Antibody side chains at the surface of a CUE domain protein

The starting design is an antibody Fv whose loops sit against a mostly helical, acidic face of a CUE domain-containing protein from Cellulomonas.

Target sequence: MPIEDEDKAIAEVVDRVTEKFPDVEPAVVRETVDAKLDGFDGAVVRDFVPVLVEHEAADELRGVEADDA

Starting design: VH: QVQLVQSGAEVKKPGASVKVSCKASGYTFTNYYMHWVRQAPGQGLEWMGHINISLNVIKYAPRLQDRVTMTRDTSTSTVYMELSSLRSEDTAVYYCARPAIRHNLSMAVWGQGTTVTVSS VL: DVVMTQSPLSLPVTLGQPASISCKSSQSLLYSNGDTYLNWFQQRPGQSPRRLIYKASNRDSGVPDRFSGSGSGTDFTLKISRVEAEDVGVYYCMQSLQDPLTFGQGTRLEIK

Every structure and binding outcome here is predicted by computation rather than measured. Numbering is sequential along each chain, without an antibody scheme.

Heavy-chain Y33, H50, V57 and K59 gather around target E31, while CDR-H3 lies across target V24, E25, V28 and the region around V64. Light-chain Y31, Y37 and L97 rest against target P26. This design is the current lead until another improves on it.

What does heavy-chain V57Y, in CDR-H2, do? Predicted binding is improved, and this design becomes the current lead. Valine touches only target E31, whereas tyrosine extends along the helix to D34 and A35. The broader coverage probably outweighs losses elsewhere, including the hydrogen bond from light-chain Y31 to target D15.

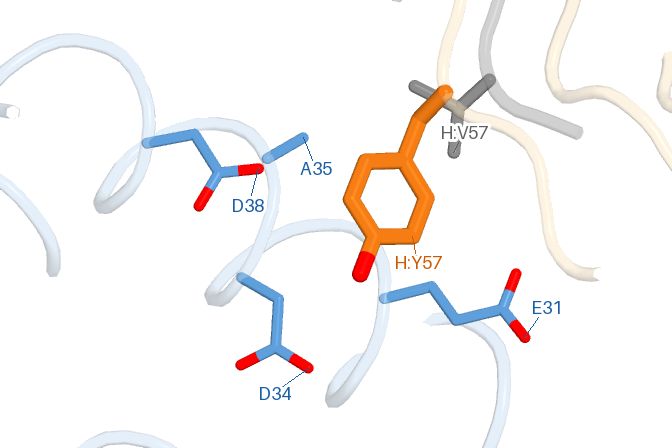
Heavy-chain V57Y beside target E31, D34, A35 and D38, with the old side chain gray, the new one orange and target residues blue. The close-ups each come from a single predicted structure, whose polar contacts are dashed; the text follows the consensus of the predictions, so the two can differ.

How does heavy-chain Y33F, in CDR-H1, fare? It reduces predicted binding. The ring still meets target V28, but the hydrogen bond and packing with E31 are gone. Since only a hydroxyl has been removed, its bond to the glutamate appears to matter.

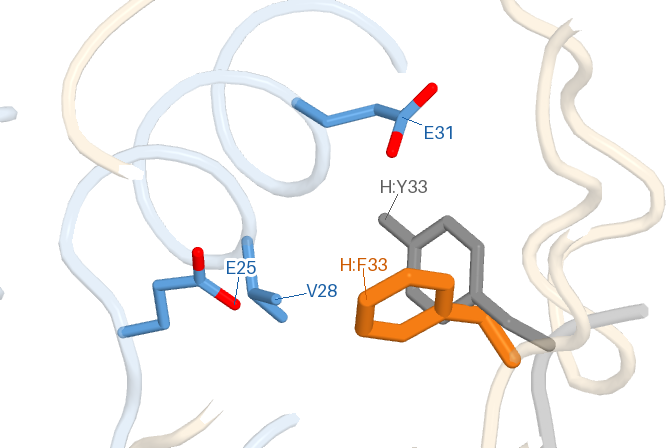
Heavy-chain Y33F with target E25, V28 and E31.

What if heavy-chain H50R is combined with light-chain Y31D and Q98Y? Predicted binding is reduced. Arginine replaces histidine's hydrogen bond and packing at target E31 with a salt bridge, while nearby heavy-chain L55 and K59 lose contacts. Light-chain D31 keeps target P26 but gives up T18, and light-chain position 98 only grazes target R30 either way. No single substitution can be blamed, but a new salt bridge evidently guarantees nothing.

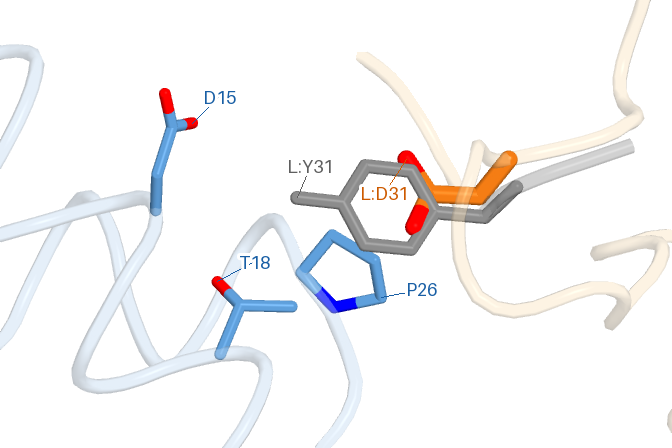
Light-chain Y31D with target D15, T18 and P26.

What comes of heavy-chain Y57F with light-chain Y31G and L97F? Predicted binding is essentially unchanged, so the current lead stays. Heavy-chain F57 covers the same target residues as tyrosine, suggesting that the ring does the work here. Light-chain G31 has no lasting target contact, and light-chain F97 retains target P26 but loses a backbone hydrogen bond to R30. Opposing effects could be cancelling.

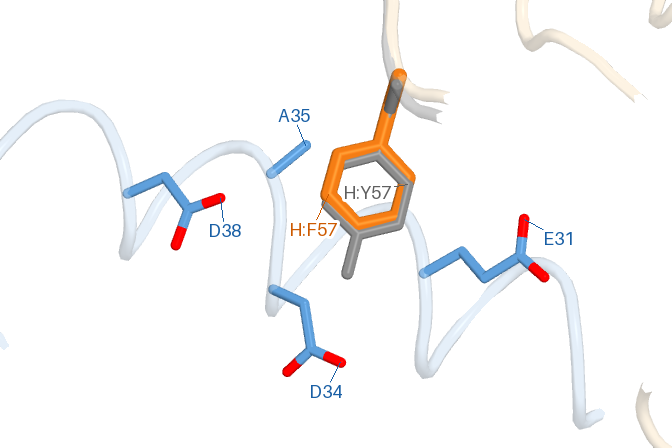
Heavy-chain Y57F with target E31, D34, A35 and D38.

How do heavy-chain Y33R, Y57S and R102G work together? Predicted binding is sharply reduced, and the antibody can no longer be placed reliably. The design removes both tyrosines around target E31, along with an arginine that touches V64 and bonds to the E60 backbone. Any of these losses could contribute.

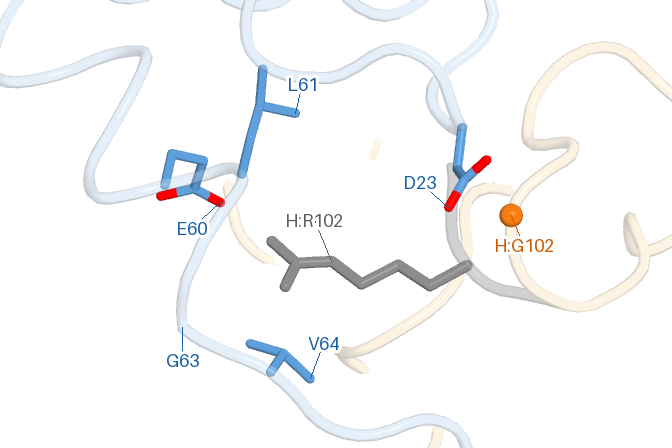
Heavy-chain R102G, laid onto the earlier design's pose, with target D23, E60, L61, G63 and V64.

What about heavy-chain Y57D alone? The result is reduced predicted binding. Aspartate still touches target A35, but gives up the ring's packing against E31 and D34 and brings a negative charge close to E31. Repulsion and lost coverage are both plausible causes.

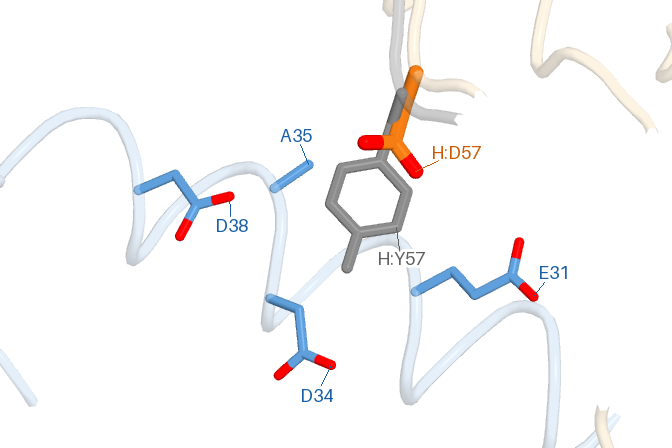
Heavy-chain Y57D with target E31, D34, A35 and D38.

And heavy-chain Y57I? Predicted binding is greatly reduced, leaving no trustworthy pose to inspect. Hydrophobicity alone seems insufficient: a side chain that branches close to the backbone may fit poorly where a flat ring lies along the target helix.

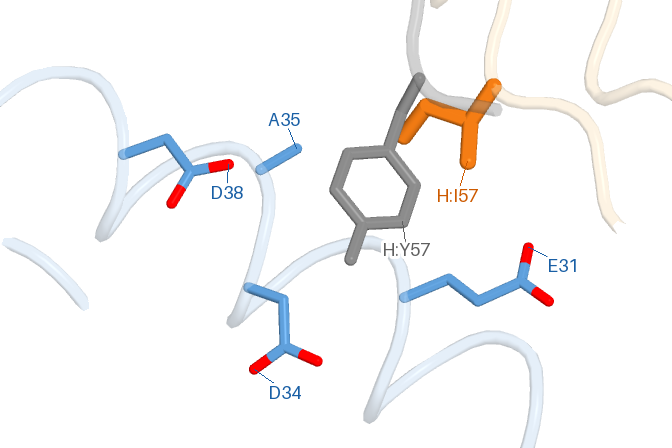
Heavy-chain Y57I with target E31, D34, A35 and D38.

What happens with light-chain Y31R, in CDR-L1? It improves predicted binding and joins heavy-chain Y57 in the current lead. Tyrosine rests against target T18 and P26. Arginine touches P22 and P26 and hydrogen bonds to the target backbone at T18, F21, P22 and V24. Its long, donor-rich side chain probably suits the carbonyl oxygens exposed where the helix gives way to a loop.

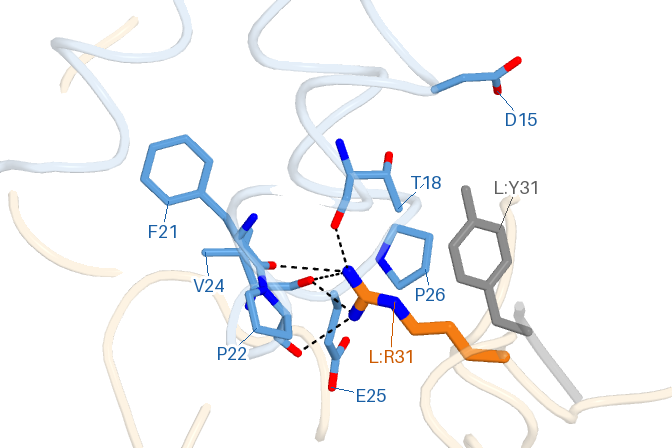
Light-chain Y31R with target D15, T18, F21, P22, V24, E25 and P26.

Where does light-chain D35T, in the same loop, leave the design? Predicted binding is strongly reduced. Aspartate only brushes target P22, threonine makes no steady contact, and light-chain R31 loses its bond to the target F21 backbone. These small changes hardly explain so large a drop, though the aspartate might help hold the loop or the arginine in place.

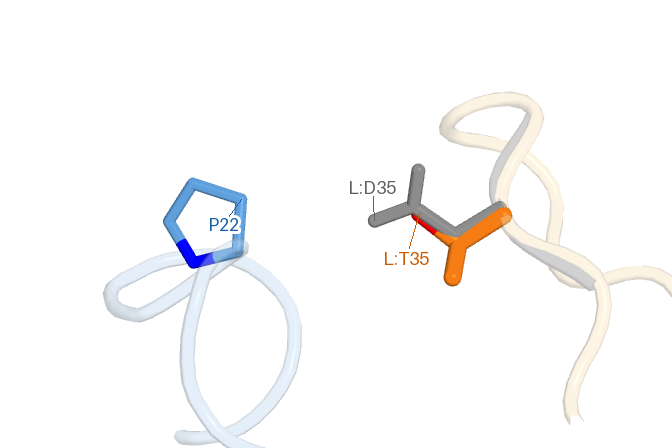
Light-chain D35T with target P22.

What does heavy-chain Y57V do with light-chain R31 present? Predicted binding is reduced by a wide margin, and no dependable pose emerges. The starting design does have a modelled interface with valine, so context may matter, but both comparisons favor the ring that reaches target D34 and A35.

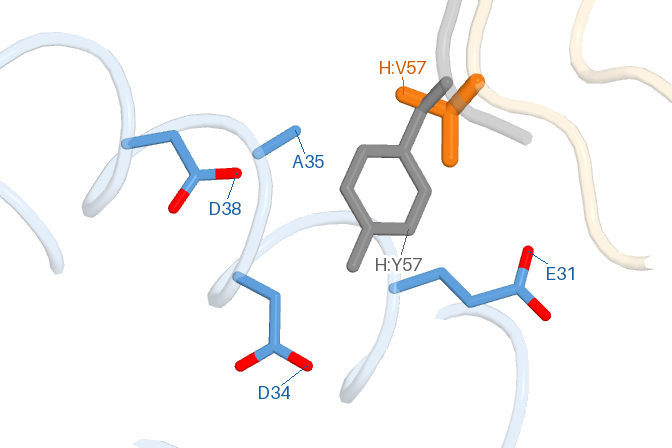
Heavy-chain Y57V with target E31, D34, A35 and D38.

How does CDR-H3 respond to heavy-chain N104F? Predicted binding stays about the same, and the substitution is not kept. Asparagine both touches and hydrogen bonds to target E25, while phenylalanine only touches it. Either that bond is dispensable or the ring makes up for it.

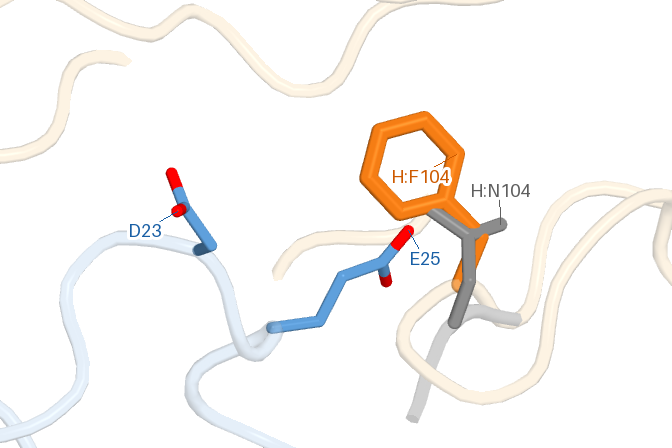
Heavy-chain N104F with target D23 and E25.

What follows from heavy-chain R102P with light-chain R31H and S96T? Predicted binding is improved, and all three enter the current lead. Heavy-chain R102 only skims the target by this stage, whereas proline settles against target V64 and A66, and heavy-chain N31 also gains contact with V64. Light-chain T96, in CDR-L3, turns a glancing contact with target E25 into a hydrogen bond. Light-chain H31 keeps target P26 but loses arginine's backbone bonds. The gains presumably outweigh the losses, though no substitution can be credited alone.

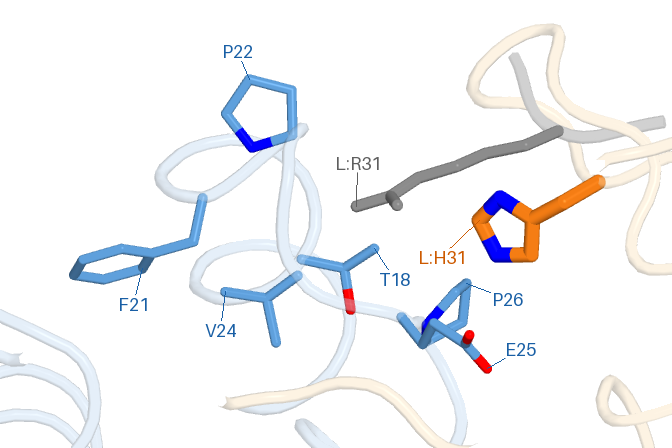
Light-chain R31H with target T18, F21, P22, V24, E25 and P26.

What is the effect of heavy-chain I101L, next to the proline? Predicted binding is effectively unchanged, and isoleucine stays. Both side chains sit at the fringe of the interface, scarcely reaching target A66, so moving the branch point probably matters little.

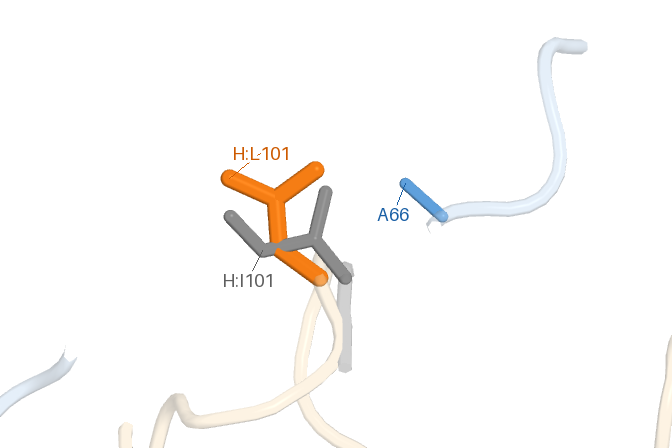
Heavy-chain I101L with target A66.

How does a design with heavy-chain H103S and L105M plus light-chain T96K compare? Its predicted binding is reduced. Serine finds hydrogen bonds to target D68 and the D23 backbone, methionine spreads from V28 to A27 and E31, and lysine forms a salt bridge with E25. However, histidine's hold on target L61 and V64 disappears, and heavy-chain Y33 and K59 lose packing against target E31. The new contacts may be worth less than the old, although the three effects cannot be separated.

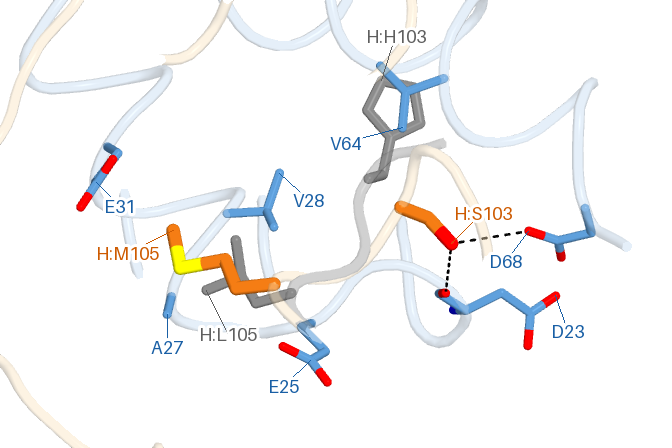
Heavy-chain H103S and L105M with target D23, E25, A27, V28, E31, V64 and D68.

What does heavy-chain N104K bring? It leaves predicted binding about level and is not carried forward. Lysine trades asparagine's hydrogen bond to target E25 for packing there and a bond to the D23 backbone. Heavy-chain Y32 gains a bond to target D68, while light-chain T96 loses its bond to E25 and light-chain L97 its contact with P26. The exchange seems roughly even.

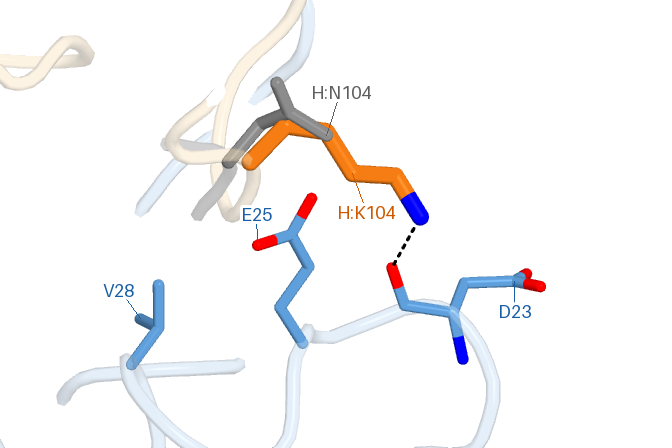
Heavy-chain N104K with target D23, E25 and V28.

And heavy-chain S106R, further along CDR-H3? Predicted binding is reduced. Serine hardly reaches target E25, while arginine lies against it and forms a salt bridge. Yet heavy-chain H103 and N104 lose their hydrogen bonds to that glutamate, and light-chain L97 loses target P26. The bulky arginine may disturb an already well-filled site.

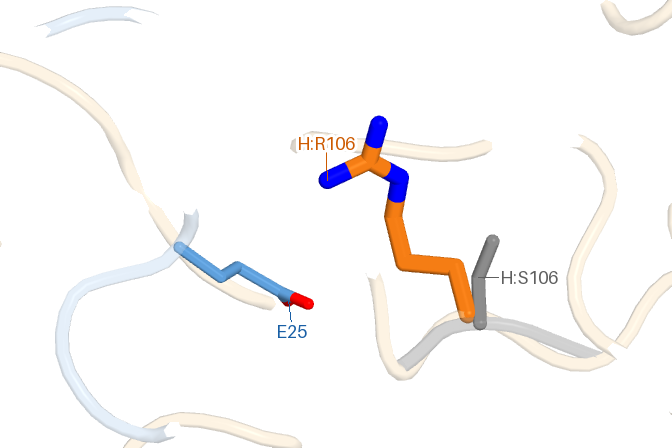
Heavy-chain S106R with target E25.

What happens when heavy-chain H50F and L105W accompany light-chain D35P? Predicted binding is severely reduced, and the pose is too uncertain to interpret. Phenylalanine cannot supply histidine's hydrogen bond to target E31, tryptophan may crowd the place where leucine meets V28, and proline could reshape CDR-L1. Which matters most is unresolved.

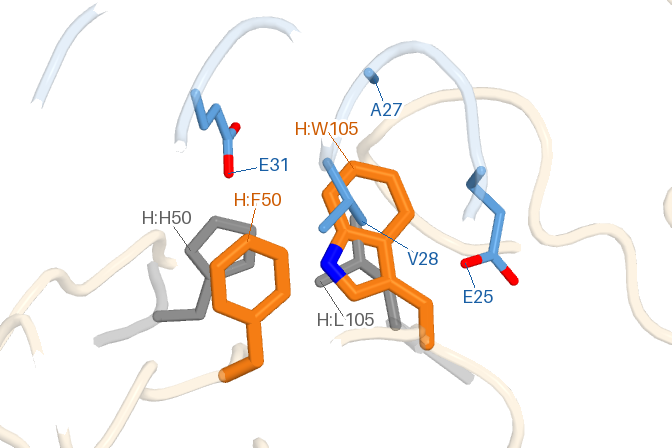
Heavy-chain L105W and H50F with target E25, A27, V28 and E31.

The best design overall differs from the start by heavy-chain V57Y and R102P and light-chain Y31H and S96T. Its predicted binding is greatly improved over the starting design, and its interface is modelled with confidence.

Final design: VH: QVQLVQSGAEVKKPGASVKVSCKASGYTFTNYYMHWVRQAPGQGLEWMGHINISLNYIKYAPRLQDRVTMTRDTSTSTVYMELSSLRSEDTAVYYCARPAIPHNLSMAVWGQGTTVTVSS VL: DVVMTQSPLSLPVTLGQPASISCKSSQSLLHSNGDTYLNWFQQRPGQSPRRLIYKASNRDSGVPDRFSGSGSGTDFTLKISRVEAEDVGVYYCMQTLQDPLTFGQGTRLEIK

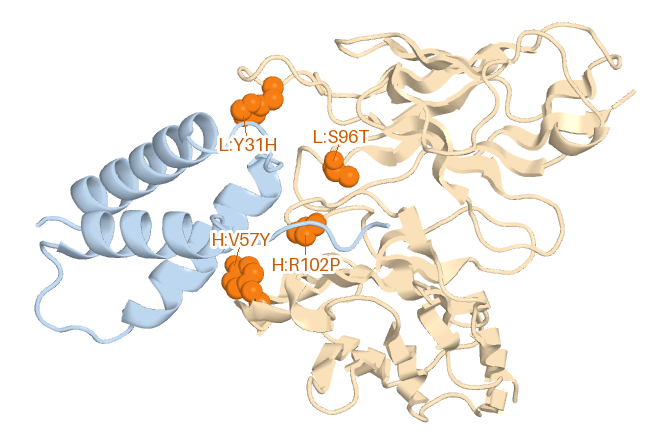
The whole final complex, with the target pale blue, the binder pale orange and side chains that differ from the start as orange spheres.

Against this target, the predictions favor an aromatic ring at heavy-chain 57, lying along target E31, D34 and A35, and a tyrosine at heavy-chain 33 whose hydroxyl reaches E31. On the weaker evidence of combined substitutions, they also favor heavy-chain H50 bonding to target E31, heavy-chain P102, H103 and L105 covering the hydrophobic patch of target V24, V28, L61 and V64, and light-chain T96 bonding to target E25. At light-chain 31, arginine helps by itself, though the best combination carries histidine. Heavy-chain 101 and 104 tolerate the substitutions tried.

The predictions argue against aspartate, valine or isoleucine at heavy-chain 57, and against replacing light-chain D35 despite its faint contact. They also caution against adding positive charge merely because the target is acidic: every design that gains a salt bridge to target E25 or E31 loses other contacts and has reduced predicted binding.